Client: The target is a Rieske domain-containing protein from Alphaproteobacteria, and the sequence may be one domain of it.
Target sequence: MMRHTVCQVNDVLAGGLLYKTAGRTNIILLRLPSGEIKAIASRCPHHGANLAHGCITGYAAGTGPHDVHLERQGEILRCPWHGFEFDIVTRRAVVESSALSLREFKVVIEGDDVVVEA
Starting binder sequence: RLGVVEERFGDFVITMYAALNNPNVAVVDIRRNGLLLLRSRQEFTSPVLSASARRLPSPDRDVFRIELTSESGEVKSFDYVD

Modelled complex:
Amino acid sequence: MMRHTVCQVNDVLAGGLLYKTAGRTNIILLRLPSGEIKAIASRCPHHGANLAHGCITGYAAGTGPHDVHLERQGEILRCPWHGFEFDIVTRRAVVESSALSLREFKVVIEGDDVVVEA
Amino acid sequence: RLGVVEERFGDFVITMYAALNNPNVAVVDIRRNGLLLLRSRQEFTSPVLSASARRLPSPDRDVFRIELTSESGEVKSFDYVD
Repeated sequence: MMRHTVCQVNDVLAGGLLYKTAGRTNIILLRLPSGEIKAIASRCPHHGANLAHGCITGYAAGTGPHDVHLERQGEILRCPWHGFEFDIVTRRAVVESSALSLREFKVVIEGDDVVVEA
Repeated sequence: RLGVVEERFGDFVITMYAALNNPNVAVVDIRRNGLLLLRSRQEFTSPVLSASARRLPSPDRDVFRIELTSESGEVKSFDYVD
């Protein structure tokens, strides 16, 4: 496990996806509504899209058309290719039928530096 | 305004509708035999107007094209690949 300074804290914008390299690993940095910075692998486990081209969105809670409403804005990542969605907090696919998950890397904040262990 | 559009393709049921608390957001549910395989959203700047799904030919995958439009004329589409 190597430590990589990949950016500054203020480079990671709320609602944005920041593409960086940690050593030989391509990653994305993002900021949760809590202010927490997360680092994930850039390649979508669904079909290999670059998640940097996706978007941060909210959770569609409910069972169907009569009760689905939007909540948890900023906590869902949507893949750019096929609309597949992941819960950023739990890292799991939103649909329970899928065992796919985001690969997360440890993030350490050192002063103004964002350090990723990859 | 989009109501509920439901299209069936064999074991697959595709349900497309607007979110209750934001008519500018289309939700697409794809189920097979009752199991939810996809819930995805497409965001527009005006209320969602129409939605359609069609099955695309594929020798070894189940592929569906989803097309959504809004009242202002925005069009968004994506393909589901199982």
All structures here are computed, and each effect on binding is likewise inferred from a calculation on the interface, not from an experiment. The first mutant carries p.Tyr17Phe, on strand 2 of the binder, and p.Leu38Ile, on strand 4. How does it compare with the parent, which for now is the starting design?

Consultant: The pair is computed to be unfavorable, so the parent is unchanged. In the parent, binder Tyr17 lies against target Gly64, Pro65 and Val68, and binder Leu38 against target Phe84. The model can't place the mutant reliably, so no new contacts can be read. Phenylalanine lacks tyrosine's hydroxyl and isoleucine branches differently from leucine, but the contacts don't show which change matters.

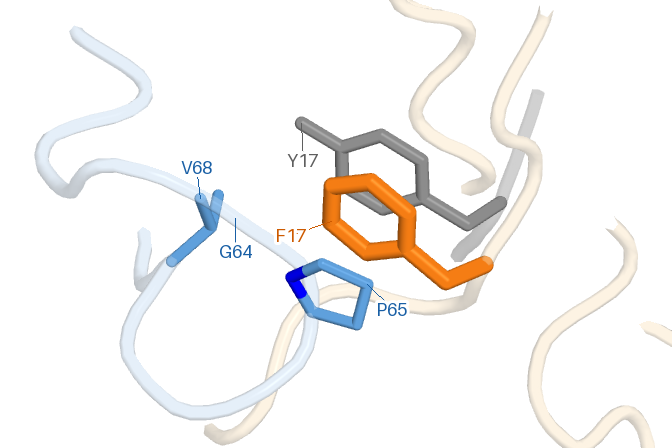
Close-up of p.Tyr17Phe near target Gly64, Pro65 and Val68, with the old side chain gray, the new one orange and the target's residues blue. The close-ups each come from a single predicted structure, whose polar contacts are dashed; the discussion ignores those that don't recur across predictions.

Client: Next come two mutations on strand 4 of the binder, p.Arg39Tyr and p.Arg41Tyr. What do they do?

Consultant: Together they are expected to reduce affinity strongly, and neither is kept. The side chain of Arg39 hydrogen-bonds to the backbone of target Ala60, Gly62 and Thr63. Arg41 reaches the Gly58 backbone, forms a salt bridge with target Glu85 and rests against Thr57, Gly58, Ala60 and Leu70, though it also sits near the like-charged Arg78. The mutant has no dependable pose. Tyrosine is uncharged and has fewer hydrogen-bonding groups than arginine, which probably hurts at 39; the share due to 41 is unclear.

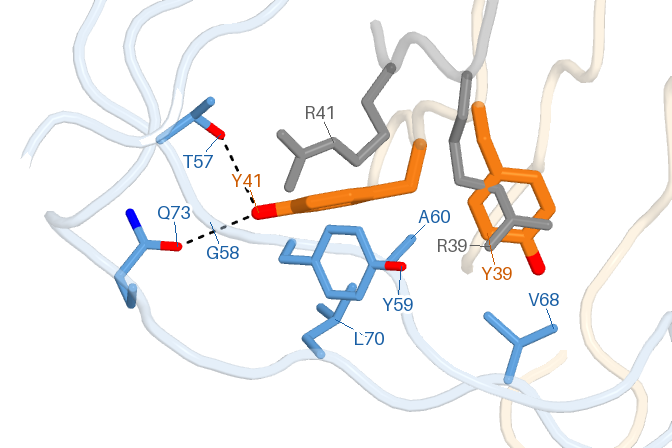
Close-up of p.Arg39Tyr and p.Arg41Tyr near target Gly58, Ala60 and Leu70.

Client: What if two leucines on the same strand become tyrosines, p.Leu36Tyr and p.Leu38Tyr?

Consultant: This mutant is computed to be unfavorable, and the parent stands. Leu36 covers target Val95, while its backbone hydrogen-bonds to Ser97; Leu38 covers Phe84. Once again the model gives no trustworthy placement. Tyrosine is larger and more polar than leucine, so it may suit these greasy contacts poorly, but the two positions can't be separated.

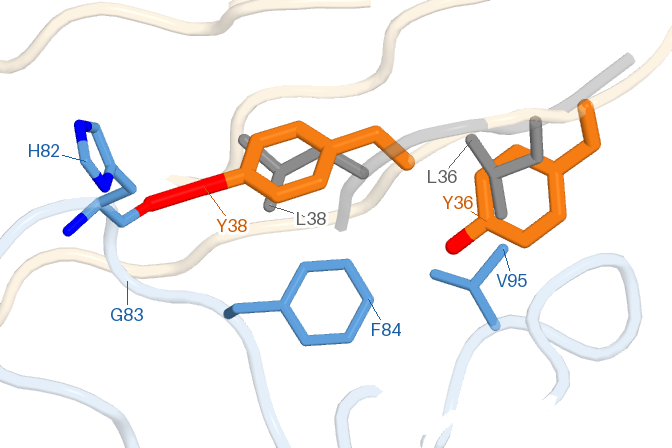
Close-up of p.Leu36Tyr and p.Leu38Tyr near target Phe84 and Val95.

Client: The next mutant joins p.Ser40Asn, on strand 4, with p.Asp79Lys, on strand 7.

Consultant: That combination is expected to enhance affinity, so both mutations carry forward into a new parent. Ser40 hydrogen-bonds through its side chain to the backbone of target Gly83; Asn40 makes such a bond to the backbone of neighboring His82 instead. At 79, aspartate has only slight contact with target Trp81 and His82, and lysine only slight contact with His82. Asparagine is longer than serine yet still polar, which may help it reach the target's backbone. The charge reversal at 79 could matter too, and nothing here divides the credit.

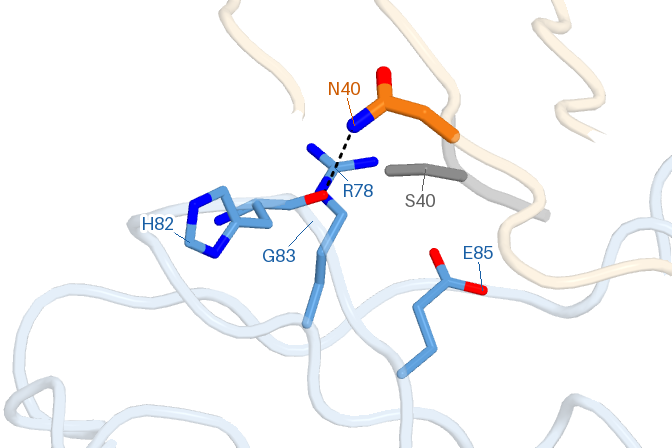
Close-up of p.Ser40Asn near target His82 and Gly83.

Client: On that new parent, consider p.Arg31His, on strand 3, with p.Leu37Tyr, on strand 4.

Consultant: It is computed to be unfavorable, and the parent keeps its place. The Arg31 side chain hydrogen-bonds to the backbone of target Thr63, whereas His31 holds no lasting contact. Position 37 has only slight contact with Phe84, Val95 and Ser97, before and after. Elsewhere, Leu20 loses Val68, Leu35 loses Ser97 and Arg39 loses its bond to Thr63. Histidine is shorter than arginine, so it may simply fall short of Thr63.

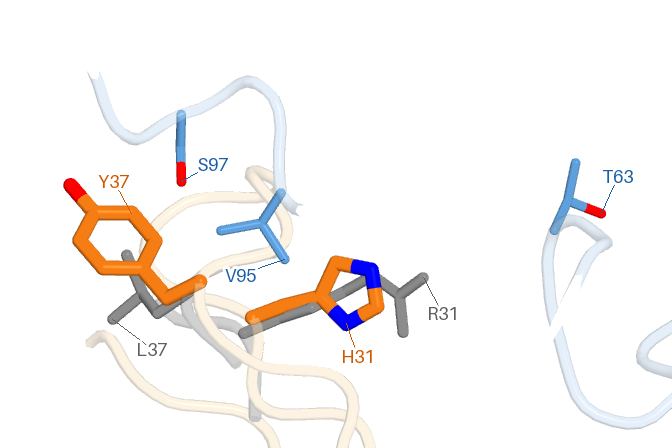
Close-up of p.Arg31His and p.Leu37Tyr near target Thr63, Val95 and Ser97.

Client: And p.Arg31Ser together with p.Leu38Val?

Consultant: A reduced affinity is expected here, so neither mutation is adopted. Ser31 makes no stable contact in place of the bond to Thr63. Val38 gives up Phe84 and only grazes Val95. There are gains, as Val27 settles against target Val68 and Asn40 bonds to the Gly83 backbone, but they don't offset the drop. Both new side chains are smaller than the old ones, which plausibly leaves the target less well covered.

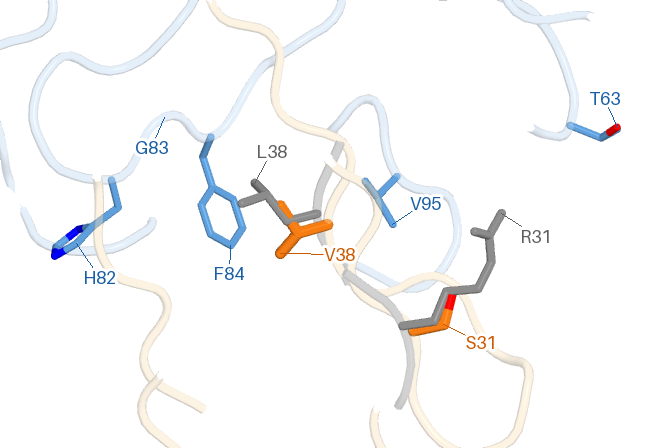
Close-up of p.Arg31Ser and p.Leu38Val near target Thr63, Phe84 and Val95.

Client: Now p.Asn40Ser, which restores the starting residue, comes with p.Lys79Glu.

Consultant: The prediction is strongly unfavorable, and the parent retains Asn40 and Lys79. In the parent, Asn40 bonds to the His82 backbone and Lys79 lies loosely near His82; the mutant has no pose clear enough to compare. Glutamate reverses the charge at 79, which may be part of the problem. Still, the starting design has serine at 40 and an acid at 79 and is posed well, so the contacts don't explain so large a fall.

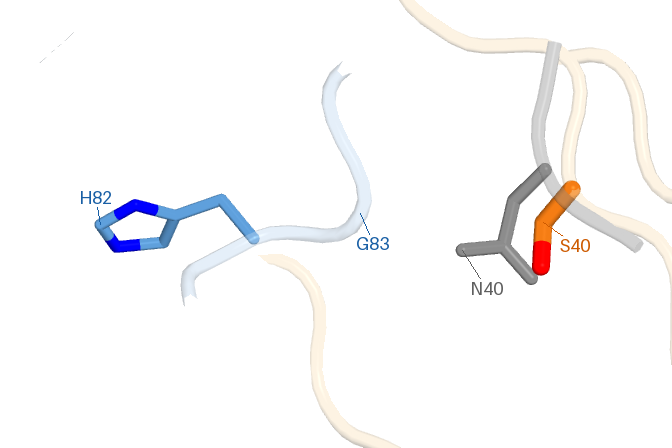
Close-up of p.Asn40Ser near target His82 and Gly83.

Client: What about p.Leu20Phe, in a binder loop, with p.Leu35Ala, on strand 4?

Consultant: This mutant is expected to reduce affinity, and the parent remains. Leu20 nestles against target His66, Asp67 and Val68, and its backbone hydrogen-bonds to that of Val68. Phe20 keeps all of this except the side-chain contact with Val68, while Ala35 loses Ser97. Arg41 gains Leu70, but Thr15 leaves Pro65, Ala19 leaves Leu70 and Asn21 drops its bond to the Leu70 backbone. Phenylalanine's bulk may unsettle the loop, and alanine is probably too small to reach Ser97.

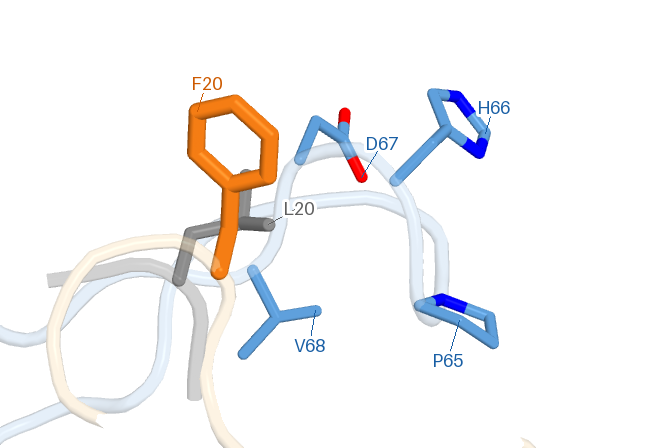
Close-up of p.Leu20Phe near target His66, Asp67 and Val68.

Client: Next are p.Val25Glu, on strand 3, and p.Glu43Gln, on strand 4.

Consultant: They are computed to be unfavorable as a pair, and neither is retained. Val25 sits against target Leu70; Glu25 leaves it and comes only marginally close to Arg78. Glu43 has a salt bridge with Arg78, and Gln43 has no firm contact. Ala19 also loses Leu70, and Leu20 loses His66 and Asp67. A charged side chain is a poor substitute for valine beside a leucine, a likely part of the cause.

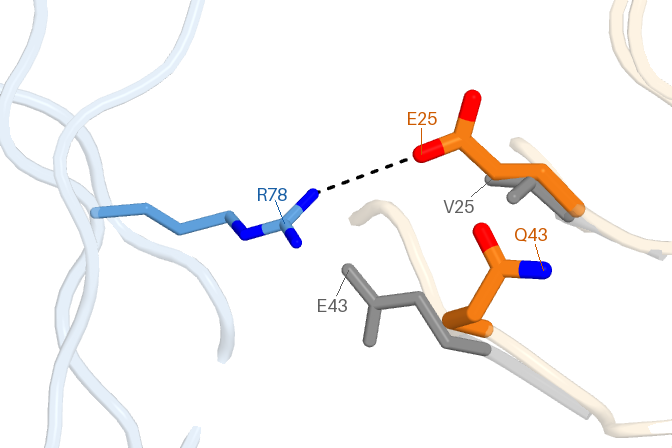
Close-up of p.Val25Glu and p.Glu43Gln near target Arg78, with the old binder laid onto the new pose.

Client: Does p.Leu20Val with p.Val27Thr, on strand 3, fare differently from the parent?

Consultant: Yes, it is expected to reduce affinity, so the parent persists. Val20 keeps Asp67 and the backbone bond to Val68, but its side chain loses His66 and Val68. Residue 27 has only a light contact with Val68 whether it is valine or threonine. Valine is smaller than leucine and probably fills less of the space at 20.

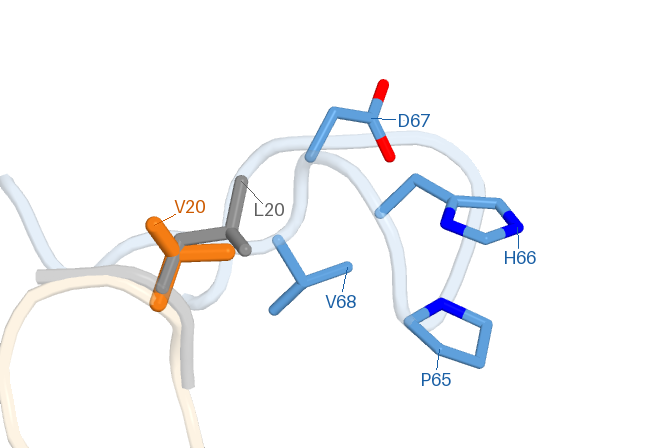
Close-up of p.Leu20Val near target His66, Asp67 and Val68.

Client: Then p.Asn21Thr, in the loop, with p.Arg31Thr.

Consultant: Computed to be unfavorable; the parent is not replaced. Asn21 touches His69 and Leu70 and bonds through its side chain to the Leu70 backbone, and Thr21 keeps none of that. Thr31 likewise loses Thr63. Asn40 gains the Gly83 backbone and Arg41 gains Leu70, while Thr15 loses Pro65 and Leu20 loses His66 and Asp67. Threonine is polar but shorter than arginine and lacks asparagine's amide, which may explain both lost bonds.

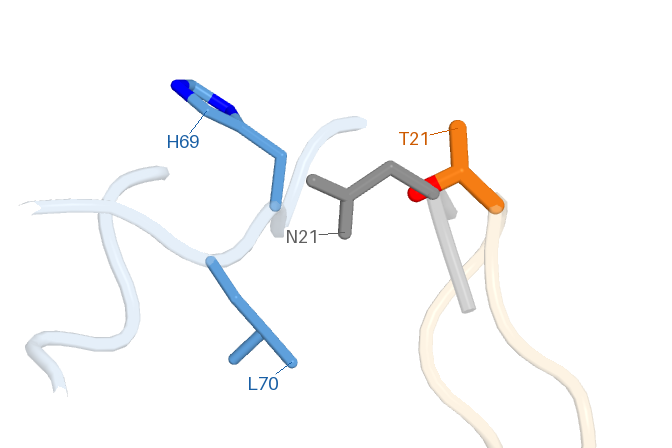
Close-up of p.Asn21Thr near target His69 and Leu70.

Client: How about p.Arg31Val with p.Val81Gly, on strand 7?

Consultant: Affinity is expected to fall, and the parent holds. Val31 has no steady partner on the target, and Gly81 gives up valine's slight contact with His47 and His82. Leu20 also loses His66, and Arg39 its bond to Thr63. Valine's side chain can't hydrogen-bond, so it can't replace arginine at Thr63; what Gly81 contributes is uncertain.

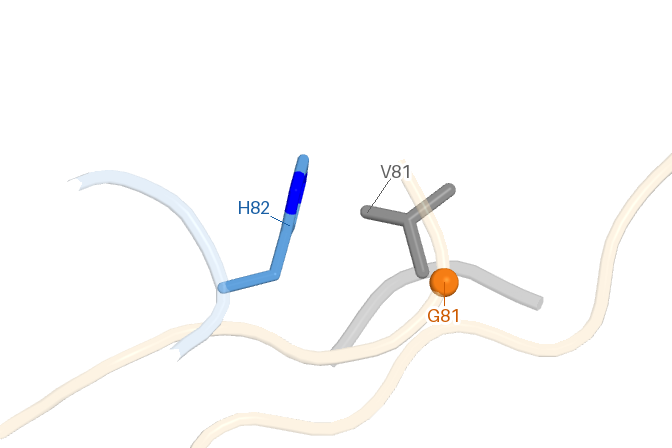
Close-up of p.Val81Gly near target His82.

Client: Position 20 comes up again, as p.Leu20Trp, with p.Lys79Gln.

Consultant: This one is computed to be unfavorable too, leaving the parent in place. Trp20 keeps the backbone bond to Val68 but loses every side-chain contact of Leu20. Gln79 stays loosely near Trp81 and His82. Val27 gains Val68 and Arg41 gains Leu70, yet Thr15 loses Pro65, and Ala19 and Asn21 lose Leu70. Tryptophan is much larger than leucine and probably doesn't fit here.

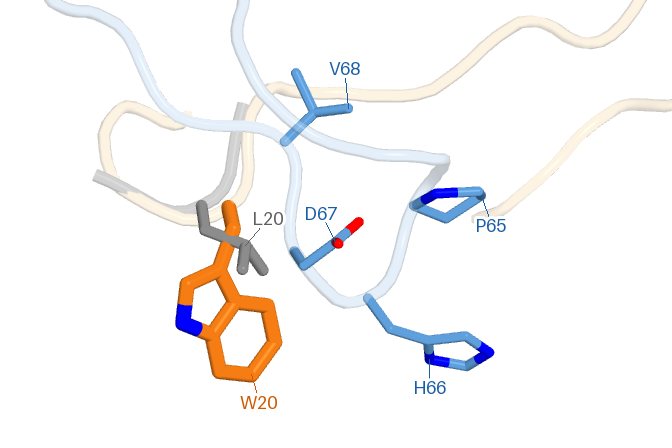
Close-up of p.Leu20Trp near target His66, Asp67 and Val68.

Client: And p.Val27Leu with p.Leu38Pro?

Consultant: It is expected to reduce affinity strongly, and the parent is kept. Val27 has slight contact with Val68, and Leu38 covers Phe84; the mutant can't be posed with any certainty. Proline has no backbone NH to give to strand pairing, so it may disturb strand 4, though p.Val27Leu isn't tested apart from it.

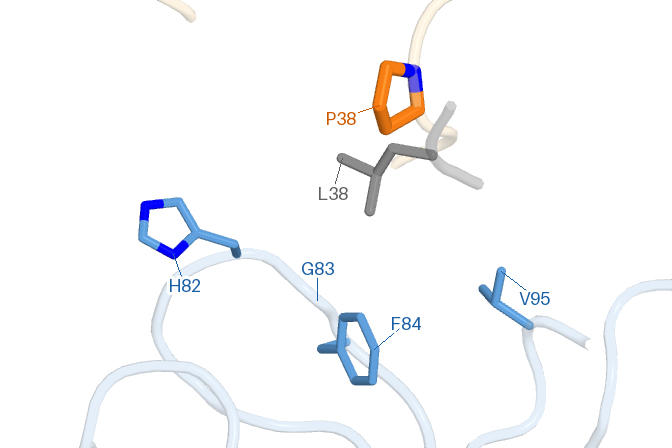
Close-up of p.Leu38Pro near target Gly83, Phe84 and Val95.

Client: Next, p.Tyr17Asn is paired with p.Arg41Tyr.

Consultant: The pair is computed to be strongly unfavorable, so the parent goes on unaltered. Tyr17 lies along Gly64, Pro65 and Val68, and Arg41 holds the Gly58 backbone, Ala60 and Glu85. The new pose is too uncertain to show what replaces them. Asparagine has no aromatic ring to set against Pro65, a plausible loss, and the bulk of Tyr41 may add to it.

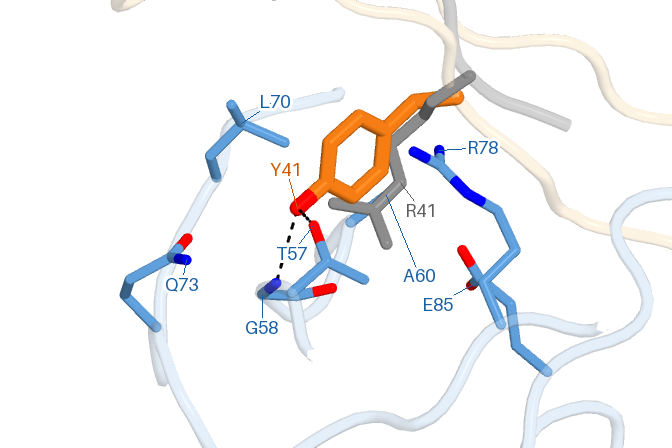
Close-up of p.Arg41Tyr near target Gly58, Ala60, Arg78 and Glu85.

Client: The same two positions change in p.Tyr17His with p.Arg41Gly.

Consultant: Again a strong loss of affinity is expected, and the parent survives. The same parent contacts are at stake, and the model finds no secure pose. Glycine has no side chain to offer Glu85, and histidine is smaller and more polar than tyrosine; either could contribute.

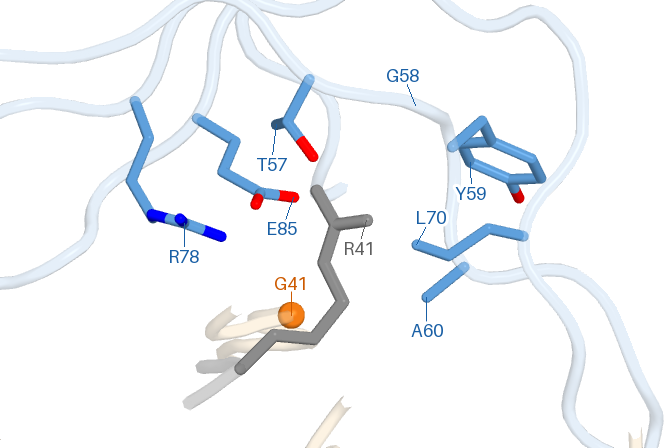
Close-up of p.Arg41Gly near target Gly58, Ala60, Arg78 and Glu85.

Client: Now p.Gly10Asp, in a binder loop, with p.Arg41Ser.

Consultant: This mutant is computed to be strongly favorable, and both mutations enter the new parent. Residue 10 has no steady target contact before or after. Ser41 gives up Gly58, Ala60 and the salt bridge, but its side chain hydrogen-bonds to Glu85 and its backbone to both Arg78 and Glu85. Asn40 gains the Gly83 backbone, Lys79 gains His82 and Tyr80 gains Phe84, while Glu43 loses its salt bridge with Arg78. Serine is small and polar and removes a positive charge from beside Arg78, which may be why it suits this spot. A share for Asp10 can't be excluded.

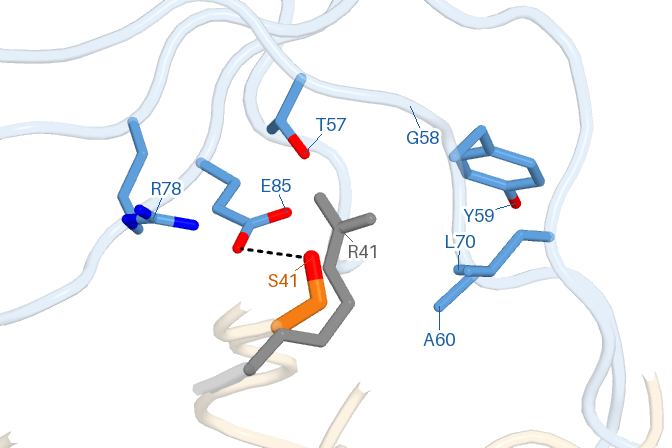
Close-up of p.Arg41Ser near target Gly58, Ala60, Arg78 and Glu85.

Client: Which design is the best overall?

Consultant: It is this last mutant, which differs from the start by p.Gly10Asp, p.Ser40Asn, p.Arg41Ser and p.Asp79Lys. It is expected to bind far better than the starting design, and its modelled interface is confident.
Final binder sequence: RLGVVEERFDDFVITMYAALNNPNVAVVDIRRNGLLLLRNSQEFTSPVLSASARRLPSPDRDVFRIELTSESGEVKSFKYVD

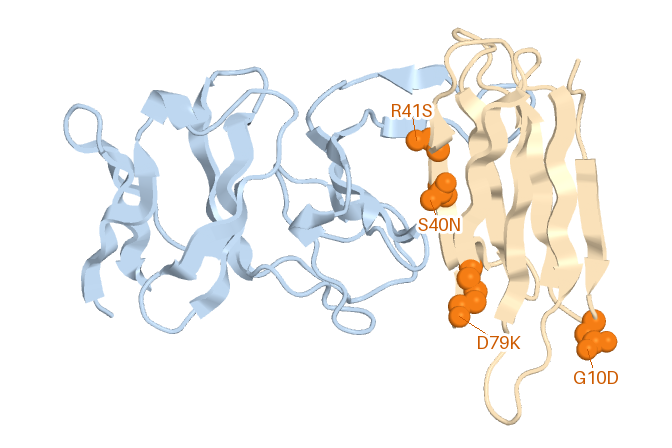
The whole final complex, target pale blue and binder pale orange, with the side chains that differ from the start as orange spheres.

Client: What does this target want from a binder?

Consultant: The predictions favor a mostly greasy surface with polar groups at a few set places. Tyr17 should stay aromatic and keep its hydroxyl against Gly64, Pro65 and Val68, since phenylalanine, asparagine and histidine all sit in losing mutants. Leu20 looks well sized for His66, Asp67 and Val68: valine, phenylalanine and tryptophan all come with losses. Leucine also seems best at 38, facing Phe84, and mid-sized greasy side chains suit 25, by Leu70, and 36, by Val95.

Arginine at 31 is favored for the Thr63 backbone, as histidine, serine, threonine and valine all lose that bond. Arg39 appears to do similar work at Ala60, Gly62 and Thr63, and Asn21 at Leu70. Near Arg78 and Glu85, position 41 favors a small polar serine over arginine, tyrosine or glycine. Asn40 and Lys79 go together in the better designs, facing His82 and Gly83.

What to avoid is proline at 38, a charge at 25, oversized rings at 20 and, more tentatively, an acid at 79. Glu43 is less clear: its salt bridge is absent from the best design. Because every mutant changes two positions at once, each of these lessons is a lean, not a proof.